Designing a minibinder against a Moritella DUF6314 protein

Our target is a DUF6314 domain-containing protein from Moritella.

Target sequence: MQTLTQLWDLLNRLNRFSFKVNADNESVTGWQGKGQGLIKRRASGETEVSQPESGAIVETIERGYYYVSADRKVPMHNQYLWQFKGDYIRLTHLRLGWDKPVFLFDIIENRYDELVTRQSHQCAADNYDASFVLSPDSLAMQWRIQGPKKREVLDYIYSV

Starting binder sequence: EPTLSEEFRAFLVKGLAAIYRRFENDDDDDDDDRRMQKFYQEVRDSGVTQAEFLRVVDAAEELLQ

A model of the two together, with the target as the first chain:
């Protein structure tokens, strides 16, 4: 059974997210905290563009709160586009909506049946990479962000 | 102990207060979502620290009262 196909099936069932962000002691900005919220998915019939020739898509819309401290929270919103390409899944950040999508990386299955990024994403001086642990009803996705001011790890959990 | 310029601090305070108002209204406007995402990207790109941002949060909450 392909682990990538299992990821795709899970992406079509996600409802919740949570994360924890930890800056290391060399981070200038010092961001720490946690967040949680709900995922709204846009199926093919709900997207701005019908099913493209390039394959199946899922748009995930994350809406919730980031807790900057125990009693201080700010609203948060993220949009991602996941594209199934058969032997990889392409992840794009819709940081400015559909006007300027930002490609992040392709998710592939290596020879050990593990989900890995094909290559990291470089944004200006910052490098973004990710690791994945897939379960039947959840995806643990660890982001690693490394740059001159940012040295952070984000531990995301996506779940049904 | 970095400090924000007064102009940029005012921008962040007003922007966050607007986000609080719009988010509570459960508005399904894509332009509002785009503005929120852009605002937070500007916060991240500016290199503002968590301590500085917490003061912006306090000021924005005062505007909402």

Every structure and outcome we discuss is a computer prediction, and the real proteins may behave differently.

1. We begin with M36I, made in the starting design, our first parent sequence. Met36, in helix 2 of the binder, rests against the target's Met76 and His77. The mutation is predicted to be harmless but no help, so we keep the parent. Ile36 touches the same residues, which suggests that either hydrophobic side chain can cover this patch.

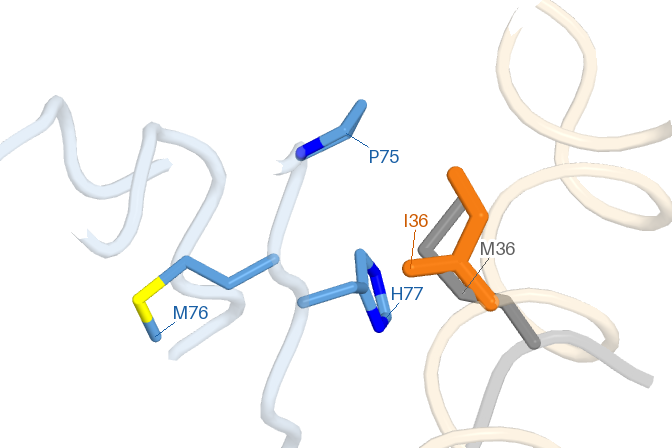
M36I beside target Pro75, Met76 and His77, with the old side chain in gray, the new one in orange and target residues in blue. Only one of the repeated predictions is pictured each time, with dashes for its possible hydrogen bonds; only those that persist from model to model count as bonds in the text.

2. In helix 1 we try L16M, where the binder's leucine leans on target Val74. The mutant scores level with the parent sequence, and Leu16 stays. Methionine reaches Val74 as well, so we have probably exchanged one adequate nonpolar contact for another.

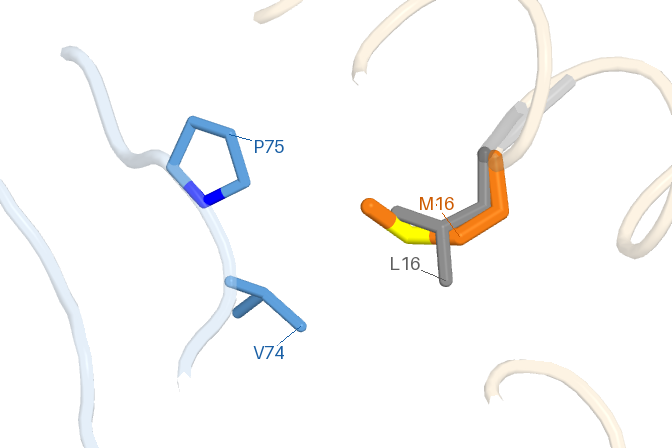
L16M with target Val74 and Pro75.

3. Next is D33N. Asp33, in the binder's helix 2, lies against target His77 and hydrogen bonds to it. This mutation is predicted to improve binding, and the mutant becomes the parent sequence. Asn33 keeps those interactions and adds a hydrogen bond to target Arg63. Nearby, binder Gln41 gains a hydrogen bond to target Arg95, while binder Gln37 loses its bonds to the backbone of target Leu94 and Arg95. An amide can both donate and accept hydrogen bonds, which may suit this spot, and removing a charge may ease repulsion in an aspartate-rich stretch of the binder.

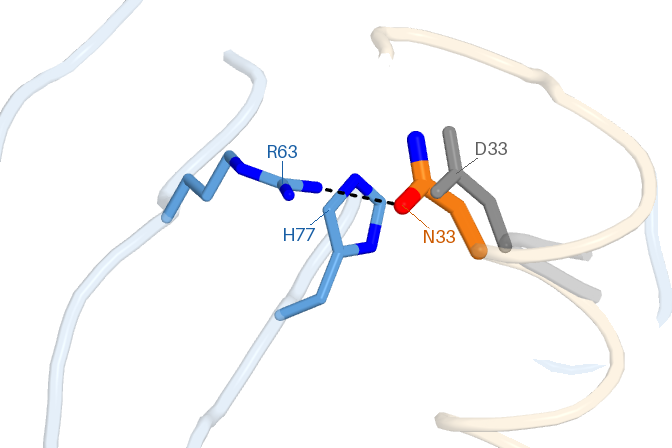
D33N with target Arg63 and His77.

4. Now consider F23M. The ring of binder Phe23, in helix 1, spreads across the target's Arg63, Gly64, Tyr65 and Pro75. The modelled interface deteriorates, so we retain phenylalanine. Met23 reaches only Pro75, and the salt bridge to target Arg63 passes from binder Asp26 to Asp28. A thin, flexible chain probably cannot cover the surface that a flat ring does.

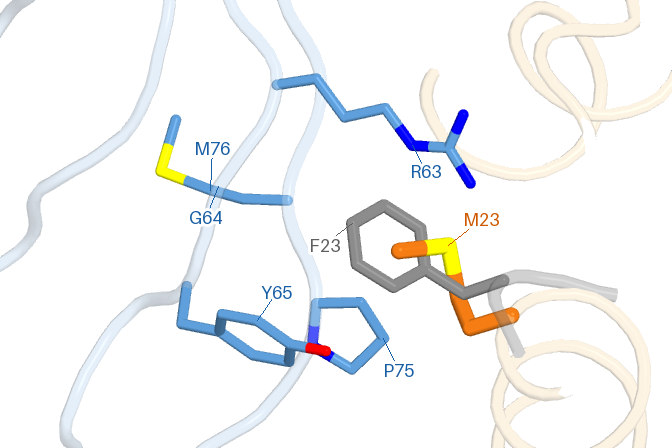
F23M with target Arg63, Gly64, Tyr65, Pro75 and Met76.

5. With K38Q we change a helix 2 lysine that has no consistent contact with the target. The mutant is predicted to bind better, and we carry it forward. Gln38 hydrogen bonds to the backbone of target Arg95 and settles against Leu96 in the same loop, while the binder's Arg34 and Gln37 pack more extensively. A likely explanation is that a neutral amide approaches an arginine-bearing loop more easily than a positive lysine does.

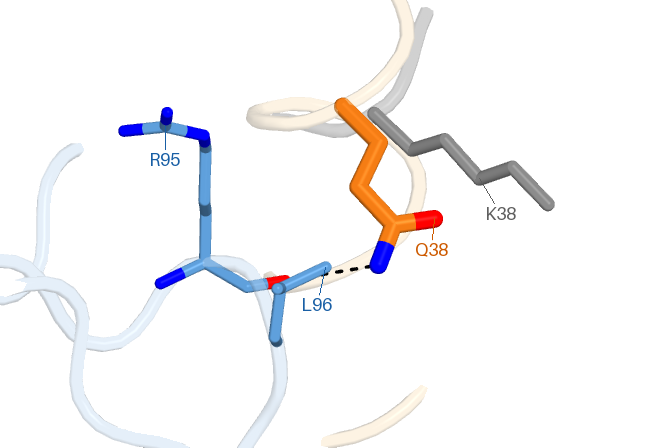
K38Q with target Arg95 and Leu96.

6. Here we have a double mutant, Q37S/Q50D. Binder Gln37, in helix 2, hydrogen bonds to target His77 and Gln79 and also touches Asn78, His93 and Arg95. Binder Gln50, in helix 3, lies against target Trp31 and Val68, bonds to the backbone of Gln32, and shares a backbone-to-backbone hydrogen bond with Thr29. The pair is predicted to impair binding severely and is dropped. Ser37 touches only target Arg95, and Asp50 only target Trp31. Both replacements may be too short to reach the old partners, but this mutant alone cannot apportion the loss.

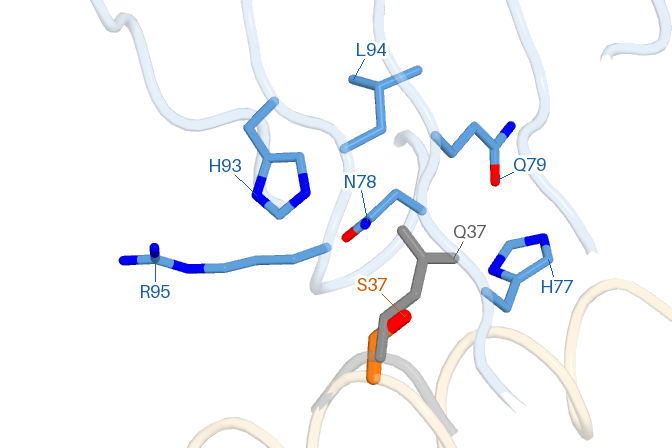
Q37S with target His77, Asn78, Gln79, His93, Leu94 and Arg95.

7. We then take Q50D by itself, replacing the same glutamine beside target Thr29, Trp31, Gln32 and Val68. The mutant scores below the parent sequence and is set aside. Asp50 again retains only the Trp31 contact, with the hydrogen bonds gone. Aspartate is shorter and its charged side chain cannot donate a hydrogen bond, which plausibly accounts for the loss. Because the double mutant falls further, Q37S appears to add harm of its own, at least alongside Q50D.

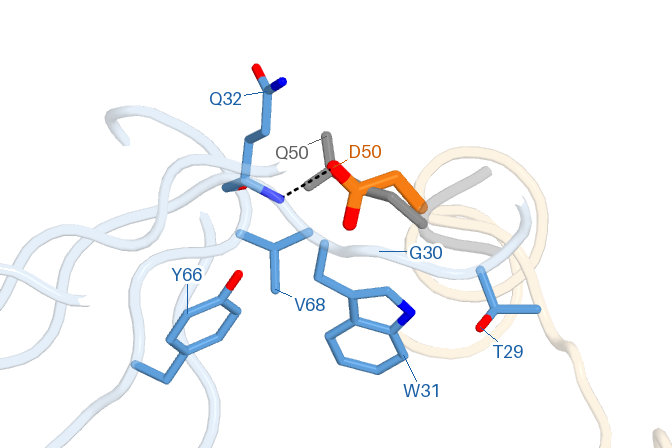
Q50D with target Thr29, Gly30, Trp31, Gln32, Tyr66 and Val68.

8. Another pair is Y40W/G47D. Binder Tyr40, in helix 2, sits on target Val74 and Pro75 and hydrogen bonds to the Pro75 backbone. Gly47, in the binder's following loop, only grazes target Thr29 and Lys149. The modelled interface improves, and both mutations enter the parent sequence. Trp40 preserves the backbone bond and nestles among target Trp31, Tyr66, Val74 and Met76. Asp47 rests against Thr29 and Lys149 and forms a salt bridge with target Lys150, although it also approaches the target's negative Asp126. The larger ring may fill a hydrophobic patch more fully, and the acid may complement the lysine loop, but we cannot credit either separately.

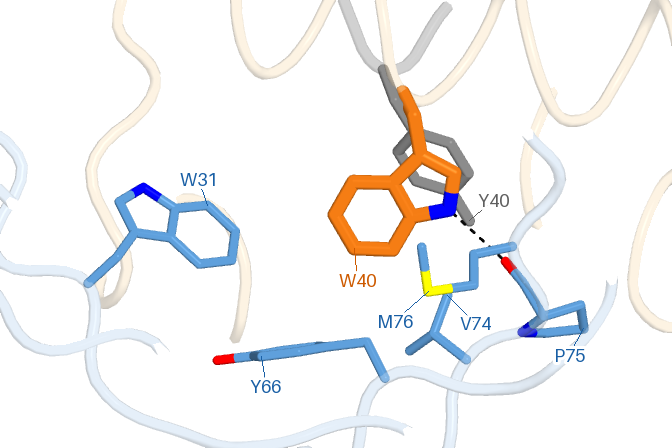
Y40W with target Trp31, Tyr66, Val74, Pro75 and Met76.

9. What about R34H? Arg34, in the binder's helix 2, lies along target Leu96 and forms a salt bridge with Asp99. Predicted binding is about unchanged, and the parent sequence stands. His34 makes no lasting target contact, but binder Asp27 picks up a salt bridge to target Arg63, and binder Gln37 packs against target Arg95. Either the arginine contributes little or these gains offset its loss.

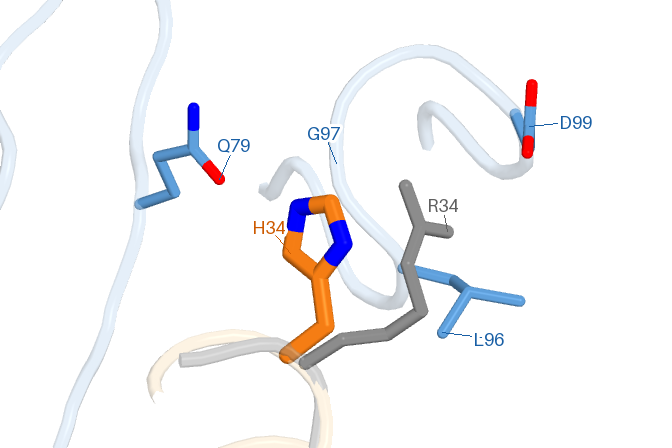
R34H with target Gln79, Leu96, Gly97 and Asp99.

10. Further along helix 2 comes F39I, at a phenylalanine that only brushes target Val74. The mutation is predicted to be very harmful, and we discard it. The binder can no longer be placed reliably on the target, so there are no new contacts to examine. The faint Val74 contact does not explain so large an effect. Perhaps Phe39 supports the packing of the binder's own helices in a way that isoleucine cannot.

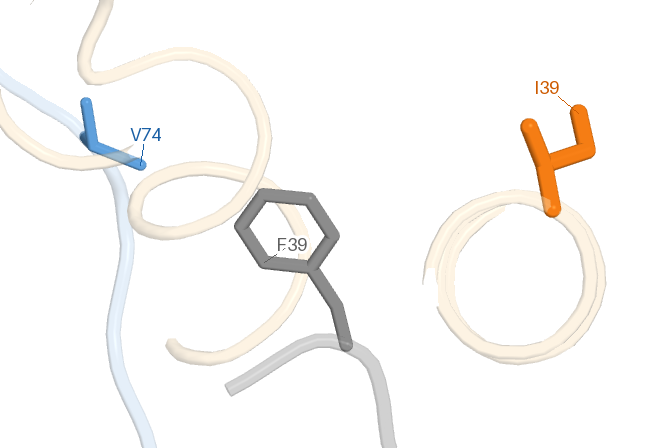
F39I, overlaid on the parent's pose, with target Val74.

11. Y20T/F53E changes two binder helices at once. Tyr20, in helix 1, hydrogen bonds to the backbone of target Lys73 and touches Pro75. Phe53, in helix 3, meets target Trp31, Tyr66 and Val74. This mutant scores far below the parent sequence and goes no further. Its position on the target is uncertain. Threonine probably lacks the reach of tyrosine, and glutamate would bring a charge into a hydrophobic patch, though either mutation or both could be responsible.

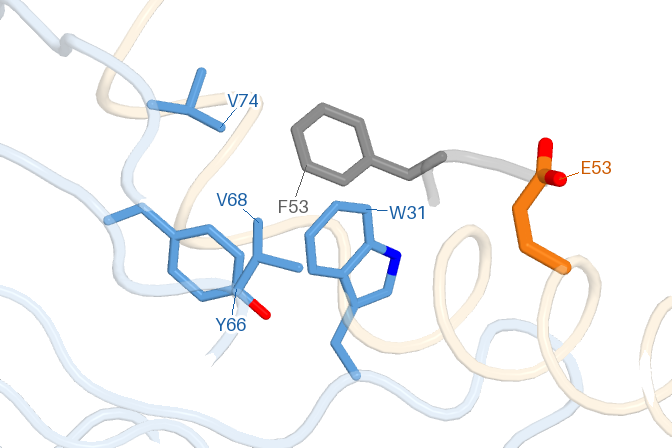
F53E, overlaid on the parent's pose, with target Trp31, Tyr66, Val68 and Val74.

12. We return to the binder's loop with D47Y. Asp47 touches target Thr29 and Lys149, pairs with Lys150, and sits near the like-charged Asp126. The mutation is predicted to be neutral, so aspartate remains. Tyr47 lies against all of these residues and hydrogen bonds to Asp126. It seems that added packing and relief from repulsion roughly repay the lost salt bridge.

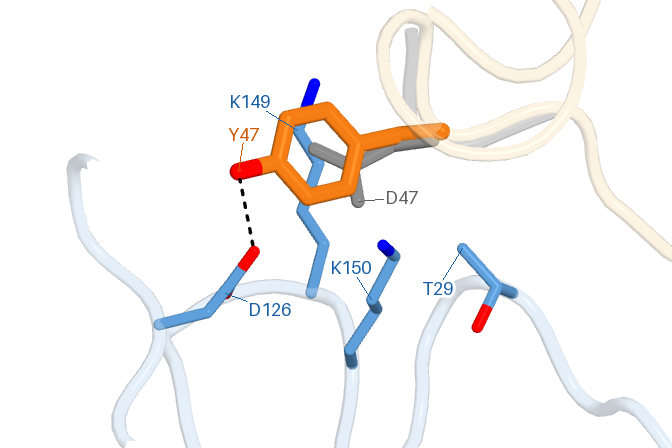
D47Y with target Thr29, Asp126, Lys149 and Lys150.

13. L16F revisits helix 1, where binder Leu16 now makes only glancing contact with target Val74. The mutant is predicted to bind worse, and we keep leucine. Phe16 does reach target Val74 and Pro75, but binder Ile19 loses contact with Pro75, and binder Phe53 with target Tyr66. Since flexible methionine is tolerated here in the starting design, the rigid, bulky ring may be displacing its neighbours. A new contact can cost more than it brings.

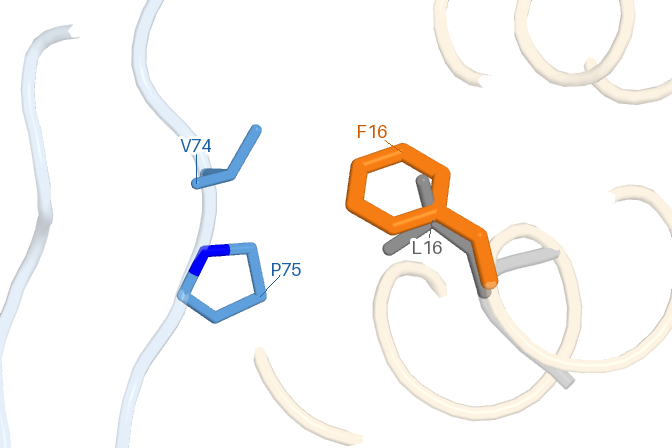
L16F with target Val74 and Pro75.

14. Now we try M36V. In the current parent sequence, Met36 lies over target Pro75, Met76 and His77. The mutation is predicted to be helpful, and we adopt it. Val36 touches exactly the same residues, so the contacts do not explain the gain. One possibility is that a compact side chain covers this strand while giving up less freedom of movement.

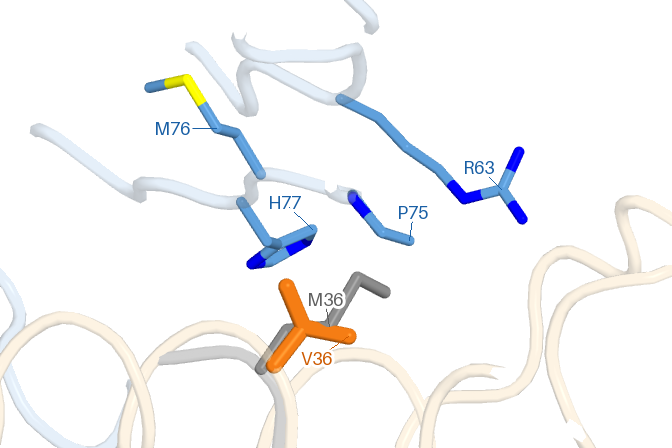
M36V with target Arg63, Pro75, Met76 and His77.

15. Q50D comes up again in this newer background. Binder Gln50 still touches target Trp31 and bonds to the backbone at Thr29 and Gln32, and it now hydrogen bonds to target Tyr66 too. The modelled interface deteriorates sharply, and the glutamine stays. Asp50 touches Thr29 and Trp31 but makes none of those bonds. Farther off, binder Gln41 loses its hydrogen bond and Asp45 its salt bridge to target Arg95. The larger penalty this time may mean that more of the interface has come to depend on Gln50.

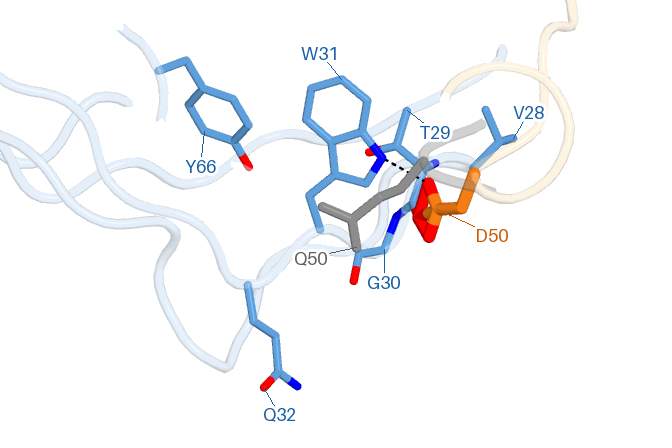
Q50D with target Val28, Thr29, Gly30, Trp31, Gln32 and Tyr66.

16. V36I adds a carbon to the binder valine that covers target Pro75, Met76 and His77. The mutant scores about the same as the parent sequence, which keeps its valine. Ile36 has the same partners. Isoleucine thus matches methionine in one background and valine in another, so we should be wary of a strict size rule at this position.

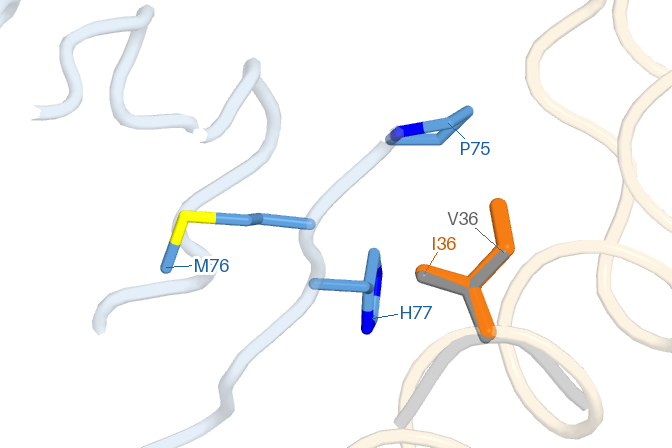
V36I with target Pro75, Met76 and His77.

17. With T49W we move to the binder's loop just before helix 3, where Thr49 rests against target Thr29. The mutation is predicted to impair binding greatly and is rejected. No dependable arrangement of the complex emerges. We can only infer that tryptophan crowds this close approach or distorts the loop leading into binder Gln50.

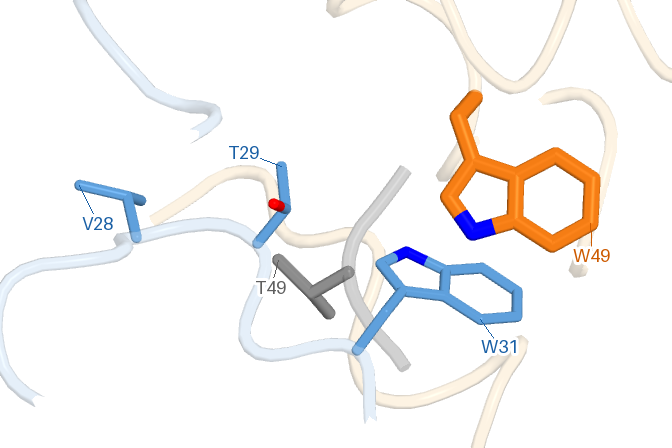
T49W, overlaid on the parent's pose, with target Val28, Thr29 and Trp31.

18. G15A alters a helix 1 glycine that has no regular partner on the target. It is predicted to be harmless, without any benefit, and is not carried forward. Ala15 also stays clear of the target. Alanine generally favors a helix more than glycine does, but any such stabilization does not show in the outcome.

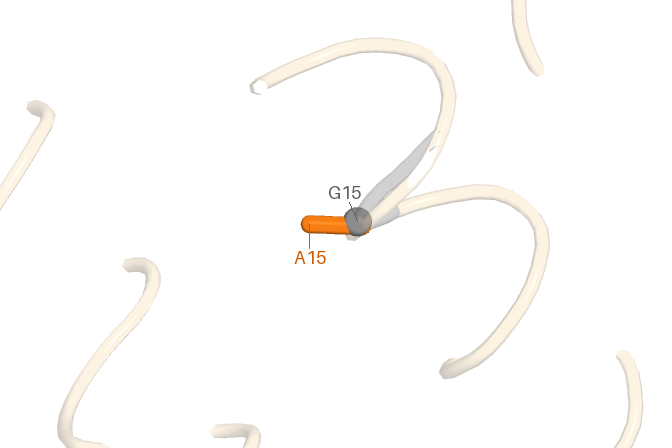
G15A, with no target residue near enough to be drawn.

Our best design is therefore mutant 14, which carries D33N/M36V/K38Q/Y40W/G47D. It is predicted to bind far better than the starting design, and its interface is modelled with confidence.

Final binder sequence: EPTLSEEFRAFLVKGLAAIYRRFENDDDDDDDNRRVQQFWQEVRDSDVTQAEFLRVVDAAEELLQ

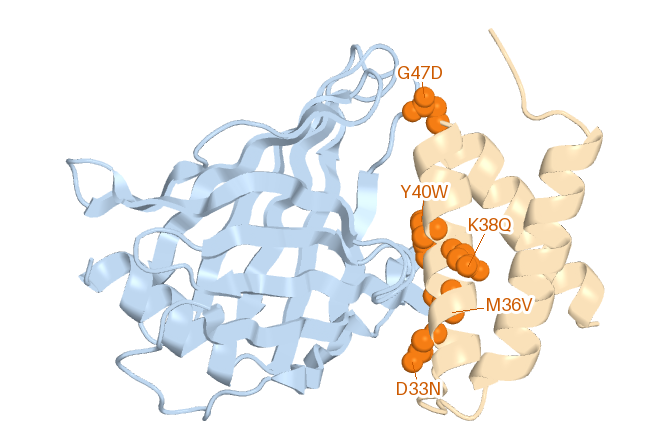
The whole final complex, with the target in pale blue, the binder in pale orange and the side chains that differ from the start as orange spheres.

So what does this target want from a binder? The predictions favor aromatic side chains over its nonpolar surface. Binder Trp40 and Phe53 share the patch formed by target Trp31, Tyr66 and Val74, while binder Tyr20 and Phe23 flank target Pro75. Of these, only position 23 is tested alone, and there the ring does better than methionine. Binder position 36 suits an aliphatic side chain, with valine preferred to methionine and isoleucine about as good as valine.

Around that surface, the predictions favor neutral amides. The evidence is strongest for binder Gln50, which hydrogen bonds to the target's backbone and Tyr66. Binder Asn33 and Gln38 each improve on a charged residue, and Gln37 probably needs its length to reach target His77 and Gln79. Charged side chains can be more negotiable: the binder's acids pair with target Lys40, Arg42, Arg63, Arg72, Arg95 and Lys150, yet position 47 accepts tyrosine as readily as aspartate, and position 34 accepts histidine in place of arginine.

The predictions argue against aspartate at binder position 50, against bulky rings at 16 and 49, and against replacing the aromatics at 20 and 53 together with polar side chains. They also favor keeping the binder's Phe39, which appears to matter greatly even though it hardly meets the target.